# A nanobody on the helical face of thioredoxin

The surface covered by this nanobody is a mostly helical face of a thioredoxin from Hyphomicrobium, where hydrophobic side chains lie among charged ones. All structures and outcomes here are computed rather than measured, so the effects on binding may be mistaken.

Target, possibly one domain of the protein: MLALASNAQAAELIMVRQTGCSWCALWDREIGPIYPVSDEGRFAPLRHIDLRAPLPSFITKPVTVTPTFILVEDDREIGRITGYPGETFFWGMLSEIFELSSFGQNKPS

Starting nanobody: EVQLVESGGGVVQPGGSLRLSCVASRIISRIHIIAWYRQTPGNQRDWLATISSDGRTNYADSVKGRFTVSRDNAKNTVYLQMNSLRPEDTALYYCRDYRRSYWGQGTLVTVSS

In silico complex, binder last:
């Protein structure tokens, strides 16, 4: 049994994707190289889940579009982004959902 | 408007080294996350390396171990140290702040075979 401190890995950004998804490939090229070193990526490490695979059980709203990004914290869905709207809009939408998590409360000003 | 200017390109033999610089043309705001790209004619820009404001880095597999990105915040400058250069590294090299849509003119690196 691993009893890990939830504070160390309390949040994740789930990217629901599938084989042949051109918008997923575009995200990988435009955002993927940046996200791991961003403040958001440090807070919520990226996790890939295939569209056909089960989501964590606490995520009750289905996913029908790829890519779909789901911010989860402490086994709870905080918010999601359906589709990939391009770099500028993605970062803006990401910021909005991250502000709903402890990221917005713990972020140094 | 803050623009990034690439420099340090040139002609080098295979196995050689070059250091590229990425300098903000105006220091109204601090540069944040900077990424390096390269482009050959007729192709899309390929991502190479990224460095965060506090020095965290990420590298493309094709350059990992040969290229090192670093920053000097006092000079508002990011560097790309390129070692063990190969002919396939010949390209126009760009740096970019991750939230800006503009590209500079780049700096040309030629590795002669």
């Amino acid at each position: 049994m691993l009893a890990l401190a939830s504070n160390a890995q309390a949040a994740e950004l789930i990217m629901v994707r599938q084989t042949g998804c051109s918008w997923c490939a575009l995200w990988d090229r435009e955002i993927g190289p940046i996200y791991p070193v961003s403040d958001e990526g440090r807070f919520a490490p990226l996790r890939h889940i295939d569209l056909r695979a089960p989501l964590p059980s606490f995520i009750t709203k289905p996913v029908t579009v790829t890519p779909t990004f789901i911010l989860v914290e402490d086994d709870r869905e905080i918010g999601r982004i359906t589709g990939y709207p391009g770099e500028t809009f993605f970062w803006g939408m990401l910021s909005e959902i991250f502000e709903l998590s402890s990221f917005g409360q713990n972020k140094p000003s | 408007e803050v623009q990034l200017v690439e420099s340090g390109g040139g002609v080098v033999q295979p196995g050689g080294s070059l250091r590229l610089s990425c300098v903000a043309s105006r220091i109204i705001s601090r540069i944040h996350i900077i990424a390096w790209y390269r482009q050959t004619p007729g192709n899309q820009r390929d991502w190479l390396a990224t460095i965060s404001s506090d020095g965290r880095t990420n590298y493309a597999d094709s350059v990992k171990g040969r290229f090192t990105v670093s920053r000097d915040n006092a000079k508002n400058t990011v560097y790309l140290q390129m070692n063990s250069l190969r002919p396939e590294d010949t390209a126009l090299y760009y740096c970019r702040d991750y939230r800006r849509s503009y590209w500079g003119q780049g700096t040309l690196v030629t590795v002669s075979s």

Numbering is sequential along each chain and follows no antibody scheme. Every replacement is in the binder, and target residues are marked as such. Each mutant is compared with the parent sequence, meaning the best design so far.

At the start, CDR1 and CDR2 gather around target P33, I34 and V37, and CDR2 also pairs with target D39 and R42. CDR3 reaches target I34, E87 and W91, while the framework touches target R29 and P33.

## CDR3 and CDR1 around target I34 and W91

Mutant 1. In CDR1, R30 has no steady contact, while Y98 in CDR3 packs against target I34 and W91. What do R30->S and Y98->V do?

Result: The mutant comes out ahead in the prediction and becomes the parent sequence. S30 also lacks a steady contact. V98 keeps target I34, and binder R99 now lies against target W91. Binder I33 loses target V37, and binder T50 its hydrogen bond to the backbone of target P33. A compact side chain may suit position 98, though either replacement could be responsible.

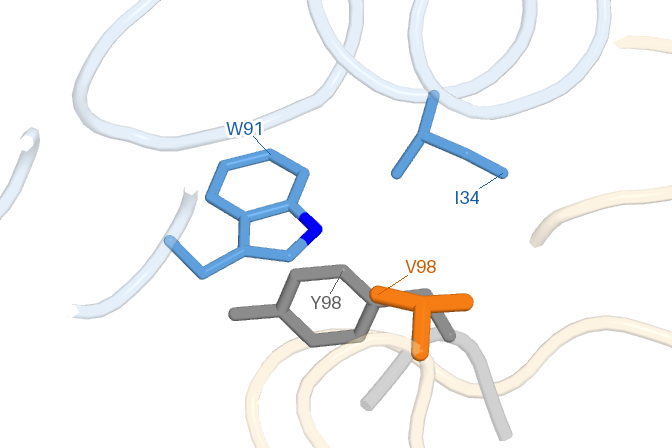
Y98->V beside target I34 and W91, with the old side chain gray, the new one orange and target residues blue. Throughout, dashed lines are the polar contacts of just the one model drawn; the text follows the consensus of the predictions, so the two can differ.

Mutant 2. V98 rests on target I34, and its neighbor R99 forms a salt bridge with target E40 while lying against target W91. How do V98->L and R99->N fare?

Result: The pair is predicted to be severely damaging, and no reliable binding pose emerges. Asparagine is too short and uncharged to replace the salt bridge, a plausible cause, but leucine's different shape may also matter.

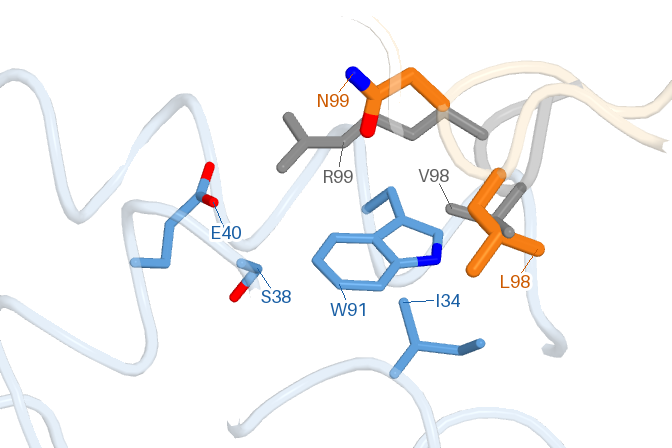
V98->L and R99->N laid onto the parent's pose, near target I34, S38, E40 and W91.

Mutant 3. I33 in CDR1 contacts target I34 and S38, and S101 in CDR3 sits against target T88. What follows from I33->L and S101->G?

Result: The modelled interface improves, and both replacements are carried forward. L33 adds target V37 to its contacts, while G101 only grazes target T88. Leucine branches farther from the backbone than isoleucine and may fill this hydrophobic patch better, although glycine's share is unknown. In this new parent sequence, V98 also reaches target W91.

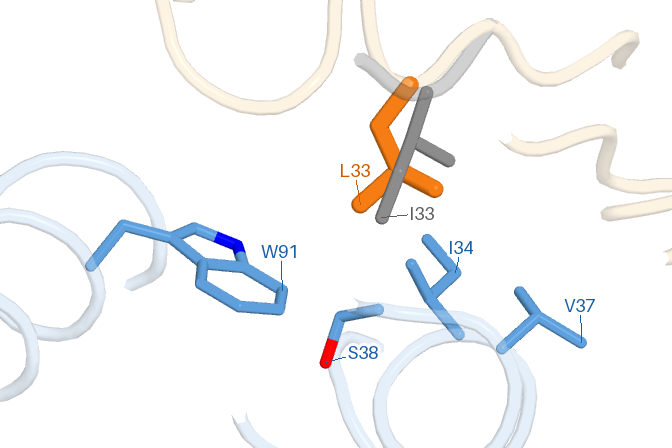
I33->L among target I34, V37, S38 and W91.

Mutant 4. L33 sits on target I34, V37 and S38, and R99 bridges to target E40 beside target W91. What is the effect of L33->Y with R99->L?

Result: This mutant falls far behind in the prediction, with no dependable pose. Tyrosine may crowd the space that leucine fills, and L99 cannot pair with a carboxylate. Either could be enough.

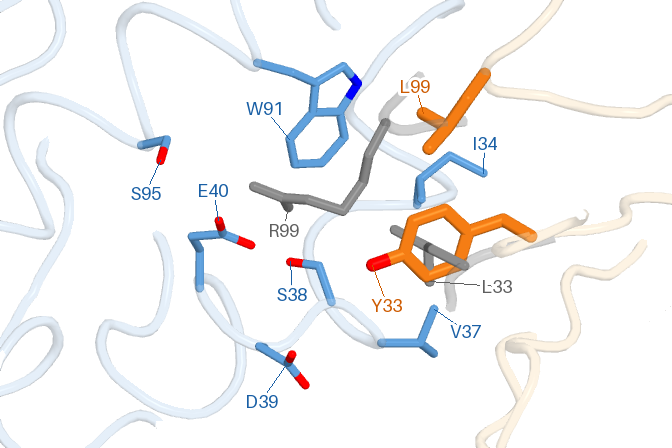
L33->Y and R99->L near target I34, V37, E40 and W91.

## The rim beside target V37 and E40

Mutant 5. H32 in CDR1 makes no lasting contact, and T57 in CDR2 only brushes target V37. What happens with H32->Y and T57->M?

Result: The combination is computed to be unfavorable. Y32 still has no steady partner, and M57 is as marginal as the threonine. The contacts do not explain the decline.

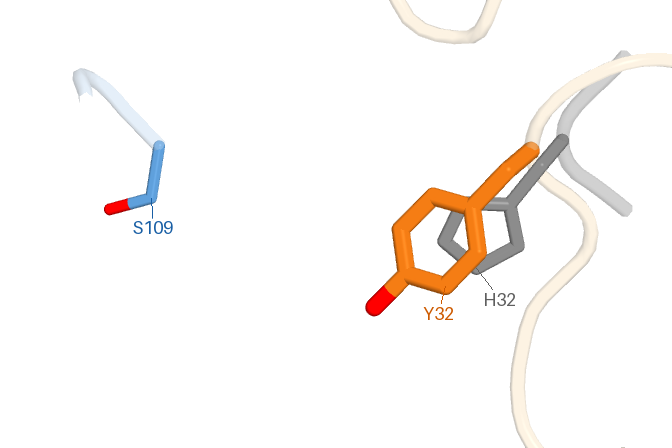
H32->Y, with target S109 drawn.

Mutant 6. With T57 at the fringe of target V37 and R99 engaging target E40 and W91, how do T57->V and R99->I compare?

Result: The modelled interface deteriorates sharply, leaving no trustworthy pose. Valine is close to threonine in shape, so suspicion falls more on the lost charge at 99, without proof.

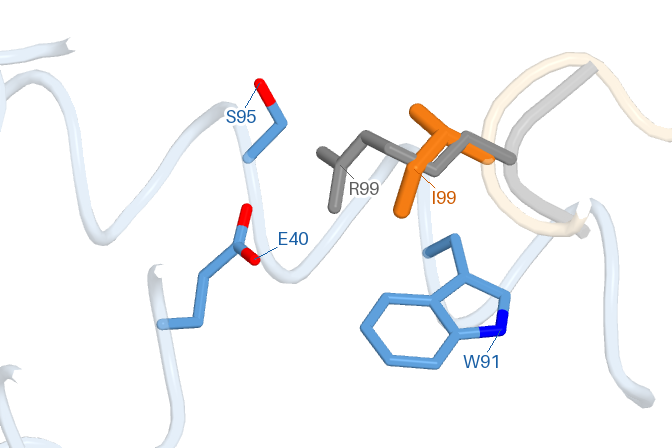
R99->I near target E40, W91 and S95.

Mutant 7. Starting from those same contacts of T57 and R99, what do T57->I and R99->K give?

Result: The pair is predicted to be tolerated, finishing about level, and the parent sequence stays. I57 brushes target V37, and K99 preserves both the salt bridge to target E40 and the packing on target W91. Set beside mutant 6, this suggests that position 99 needs a long, positively charged side chain, which either lysine or arginine supplies.

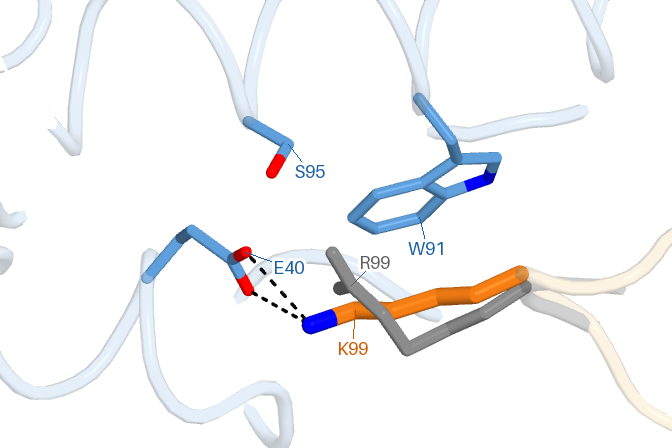
R99->K near target E40, W91 and S95.

## CDR2 along target P33 to R42

Mutant 8. R56 hydrogen-bonds to the backbone of target V37 and S38, pairs with target D39, and packs against target V37 and the like-charged R42. N58 hydrogen-bonds to the backbone of target P33. What comes of R56->G and N58->P?

Result: The change is computed to be highly unfavorable, and the model finds no convincing pose. Glycine removes the side chain behind arginine's network, while proline cannot donate a hydrogen bond and may distort the strand. The two effects cannot be separated.

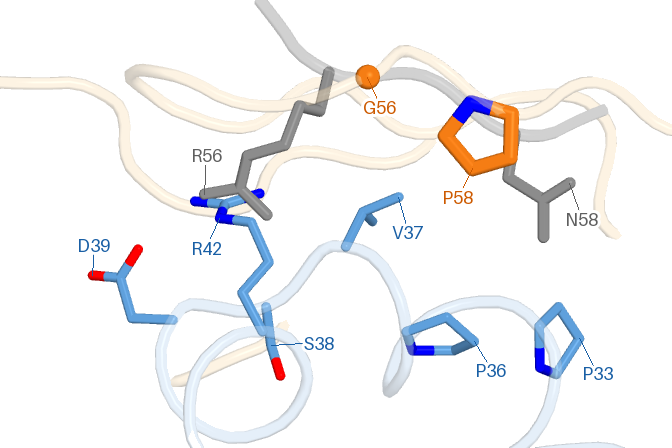
R56->G and N58->P near target P33, V37, S38, D39 and R42.

Mutant 9. T50 packs against target I34 and V37, and S52 lightly touches target V37. How does the binder respond to T50->S and S52->P?

Result: It comes out far behind in the prediction, without a settled pose. Serine lacks threonine's methyl group, and proline restricts the backbone, which may misplace CDR2.

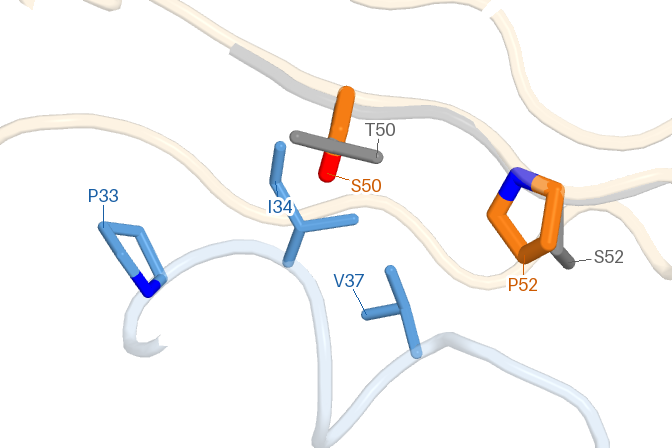
T50->S and S52->P laid onto the parent's pose, by target P33, I34 and V37.

Mutant 10. S52 skims target V37, while V98 contacts target I34 and W91. Where do S52->A and V98->Q leave the design?

Result: The modelled interface deteriorates greatly. A52 still skims target V37, and Q98 keeps target I34 but loses W91, which binder L33 now touches. Binder D54 comes close to the like-charged target D39. A polar amide may be poorly suited to this hydrophobic spot, though the missing hydroxyl at 52 could also count.

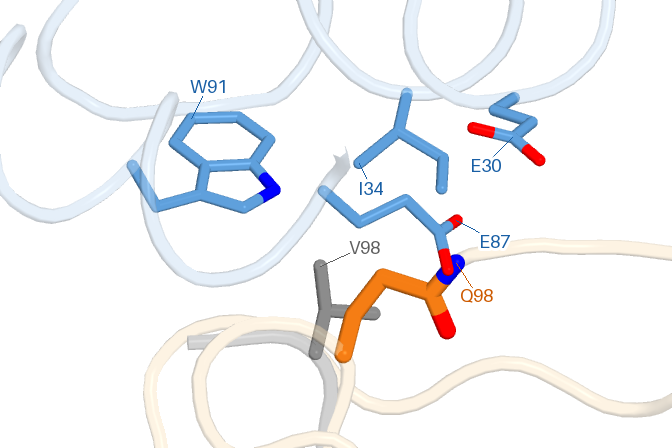
V98->Q among target E30, I34, E87 and W91.

## CDR3 toward target E87 and T88

Mutant 11. R99 engages target E40 and W91, and G101 has only a faint contact with target T88. What do R99->I and G101->L do together?

Result: They are predicted to be damaging, though less so than mutant 6, which also carries I99. L101 packs against target E87 and T88, and I99 against target W91, but the salt bridge is gone and V98 loses target W91. The added packing apparently cannot repay those losses.

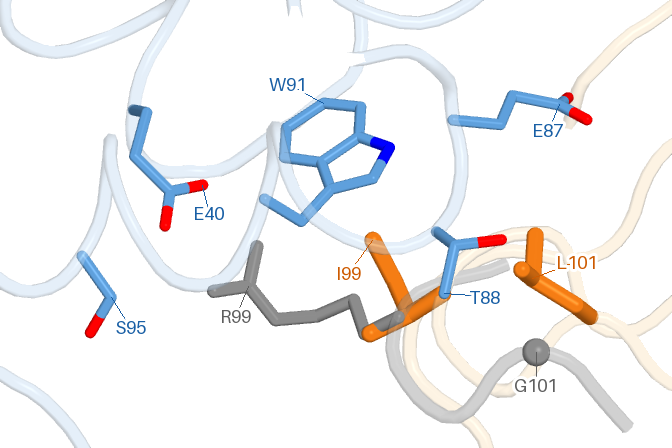
R99->I and G101->L near target E40, E87, T88 and W91.

Mutant 12. N58 bonds to the backbone of target P33, and G101 lies at the edge of target T88. What is the outcome of N58->I with G101->N?

Result: This mutant is computed to be strongly unfavorable. I58 packs against target V37 but cannot make the hydrogen bond, and N101 remains peripheral. Losing that polar anchor is the likelier cause.

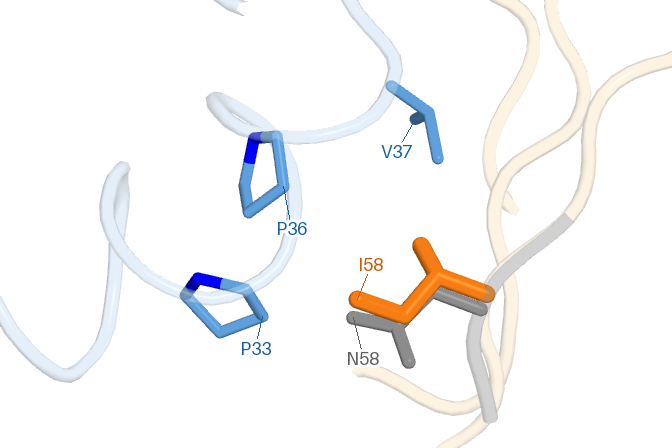
N58->I beside target P33, P36 and V37.

Mutant 13. H32 has no steady partner, and V98 lies against target I34 and W91. How do H32->Q and V98->H perform?

Result: The mutant comes out behind in the prediction despite new contacts. Q32 packs against target D39 and hydrogen-bonds to it. H98 retains valine's packing and adds hydrogen bonds to target E87, W91 and the backbone of E30, while binder L33 reaches target W91. Burying polar groups costs them their bonds to water, which may outweigh the gains.

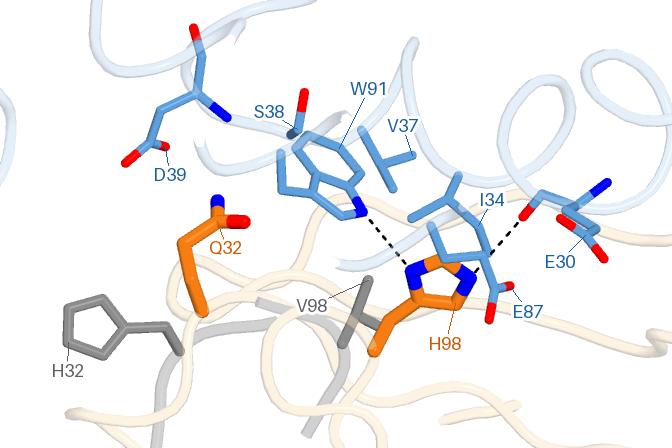
V98->H and H32->Q near target E30, I34, D39, E87 and W91.

## The central patch of target I34, V37 and W91

Mutant 14. S52 just reaches target V37, and V98 rests on target I34 and W91. What do S52->F and V98->F bring?

Result: The prediction puts this mutant far behind and yields no credible pose. Both rings replace small side chains near the target, so crowding is plausible. The starting design accommodates tyrosine at 98, which makes F52 the stronger suspect.

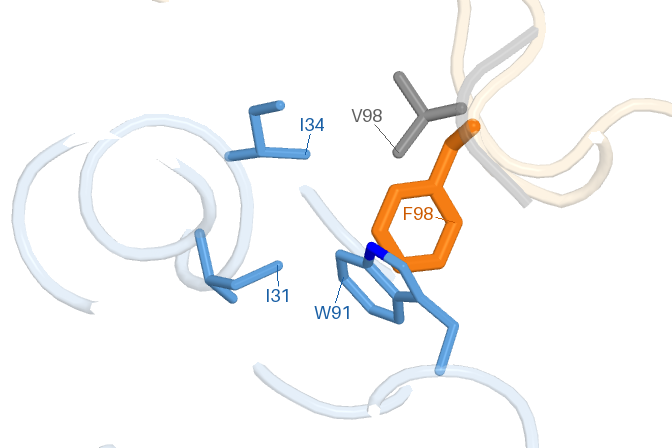
V98->F laid onto the parent's pose, near target I31, I34 and W91.

Mutant 15. L33 covers target I34, V37 and S38, and N58 bonds to the backbone of target P33. What results from L33->R and N58->A?

Result: They are predicted to be very damaging, and the pose becomes uncertain. Arginine would put a charge into a hydrophobic patch, and alanine gives up the hydrogen bond. Both probably contribute.

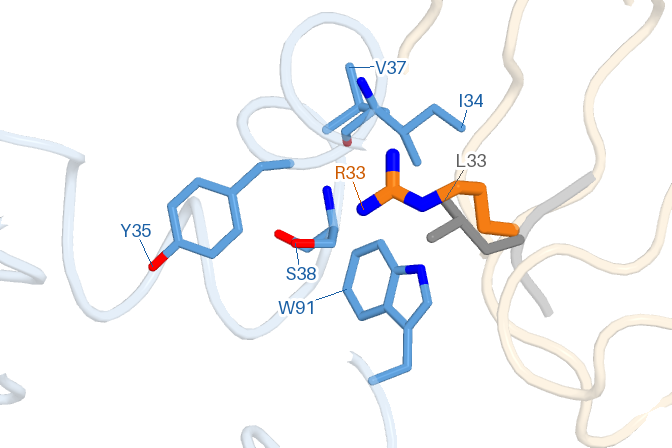
L33->R laid onto the parent's pose, among target I34, Y35, V37, S38 and W91.

Mutant 16. T50 rests against target I34 and V37, while G101 grazes target T88. How do T50->S and G101->D turn out?

Result: The modelled interface deteriorates. S50 only skims target P33, I34 and V37, and D101 gains no firm contact. Threonine's methyl group seems to supply useful packing, although aspartate may carry a cost too. A pose survives here, hinting that proline adds to the damage in mutant 9.

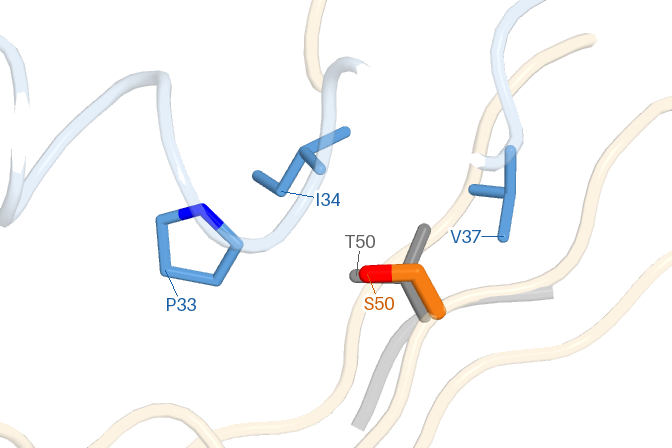
T50->S beside target P33, I34 and V37.

Mutant 17. S52 is in light contact with target V37, and R99 meets target E40 and W91. What is predicted for S52->A and R99->S?

Result: The pair is computed to be markedly unfavorable. A52 keeps the light contact and binder L33 gains target W91, but S99 loses the salt bridge and scarcely reaches that tryptophan. This fits a need for charge at 99. However, mutant 10 shares A52, so alanine may bear some blame.

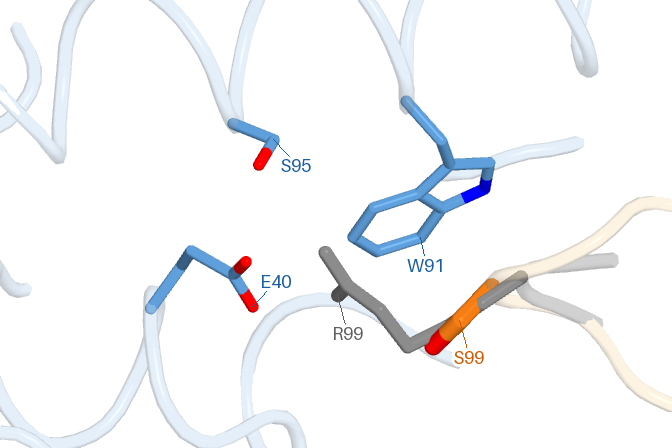
R99->S near target E40, W91 and S95.

Mutant 18. S53 in CDR2 has no lasting contact, and V98 packs against target I34 and W91. What do S53->F and V98->I change?

Result: They are predicted to be advantageous, and the mutant becomes the parent sequence. I98 keeps both of valine's partners, and binder L33 now also packs against target W91. F53 makes no steady contact. Isoleucine's extra carbon may tighten the hydrophobic cluster, though an indirect effect of F53 remains possible.

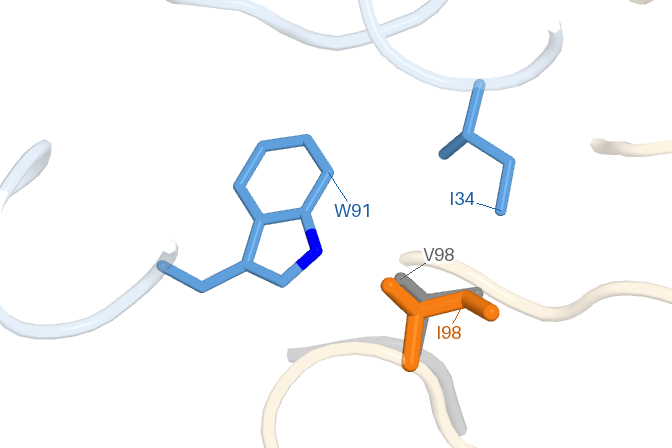
V98->I beside target I34 and W91.

Mutant 19. In this parent sequence, N58 bonds to the backbone of target P33 and packs against target V37, while R99 pairs with target E40. What follows from N58->H and R99->N?

Result: The mutant comes out far behind in the prediction. H58 keeps asparagine's contacts and adds packing on target P33, but N99 has no steady partner. Binder L33 loses target W91, and binder R56 its bond to the backbone of target S38. The missing salt bridge is the most likely cause.

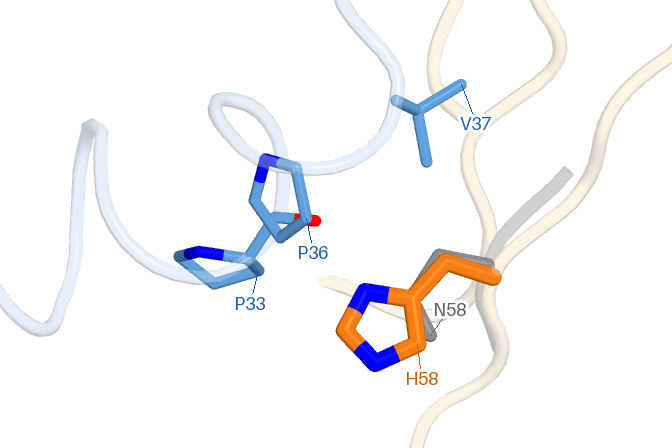
N58->H beside target P33, P36 and V37.

## What this target wants from a binder

The best design is mutant 18, which carries R30->S, I33->L, S53->F, Y98->I and S101->G relative to the start. It comes out far ahead of the starting nanobody in the prediction, with a confidently modelled interface.

Final nanobody: EVQLVESGGGVVQPGGSLRLSCVASRIISSIHLIAWYRQTPGNQRDWLATISFDGRTNYADSVKGRFTVSRDNAKNTVYLQMNSLRPEDTALYYCRDIRRGYWGQGTLVTVSS

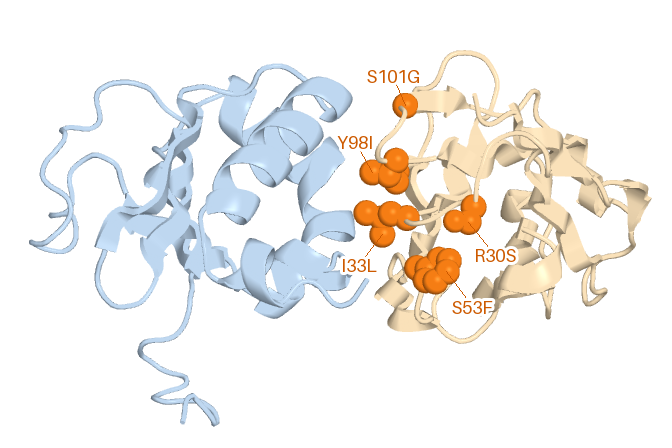
The whole final complex, with the target pale blue, the binder pale orange and side chains that differ from the start as orange spheres.

Replacements always come in pairs here, so preferences at single positions are inferences. The predictions favor medium-sized aliphatic side chains over target I34, V37 and W91: leucine at binder position 33 and isoleucine or valine at 98, supported by threonine at 50.

Around that core, they favor a long positive side chain at binder position 99 for target E40, a hydrogen-bond donor at 58 for the backbone of target P33, and binder R56 for target D39 and the nearby backbone. Binder D54 and R96 pair with target R42 and E87, and framework Q44 and W47 meet target R29 and P33. These four are never varied, so their importance is untested.

The predictions argue against neutral residues at binder position 99, polar ones at 98, tyrosine or arginine at 33, and proline at 52 or 58. Serine at 52 and glycine at 101 remain the safest choices. Extra contacts alone are a poor guide, since mutants that gain them can still fall behind when they give up a salt bridge or bring polar groups into the hydrophobic core.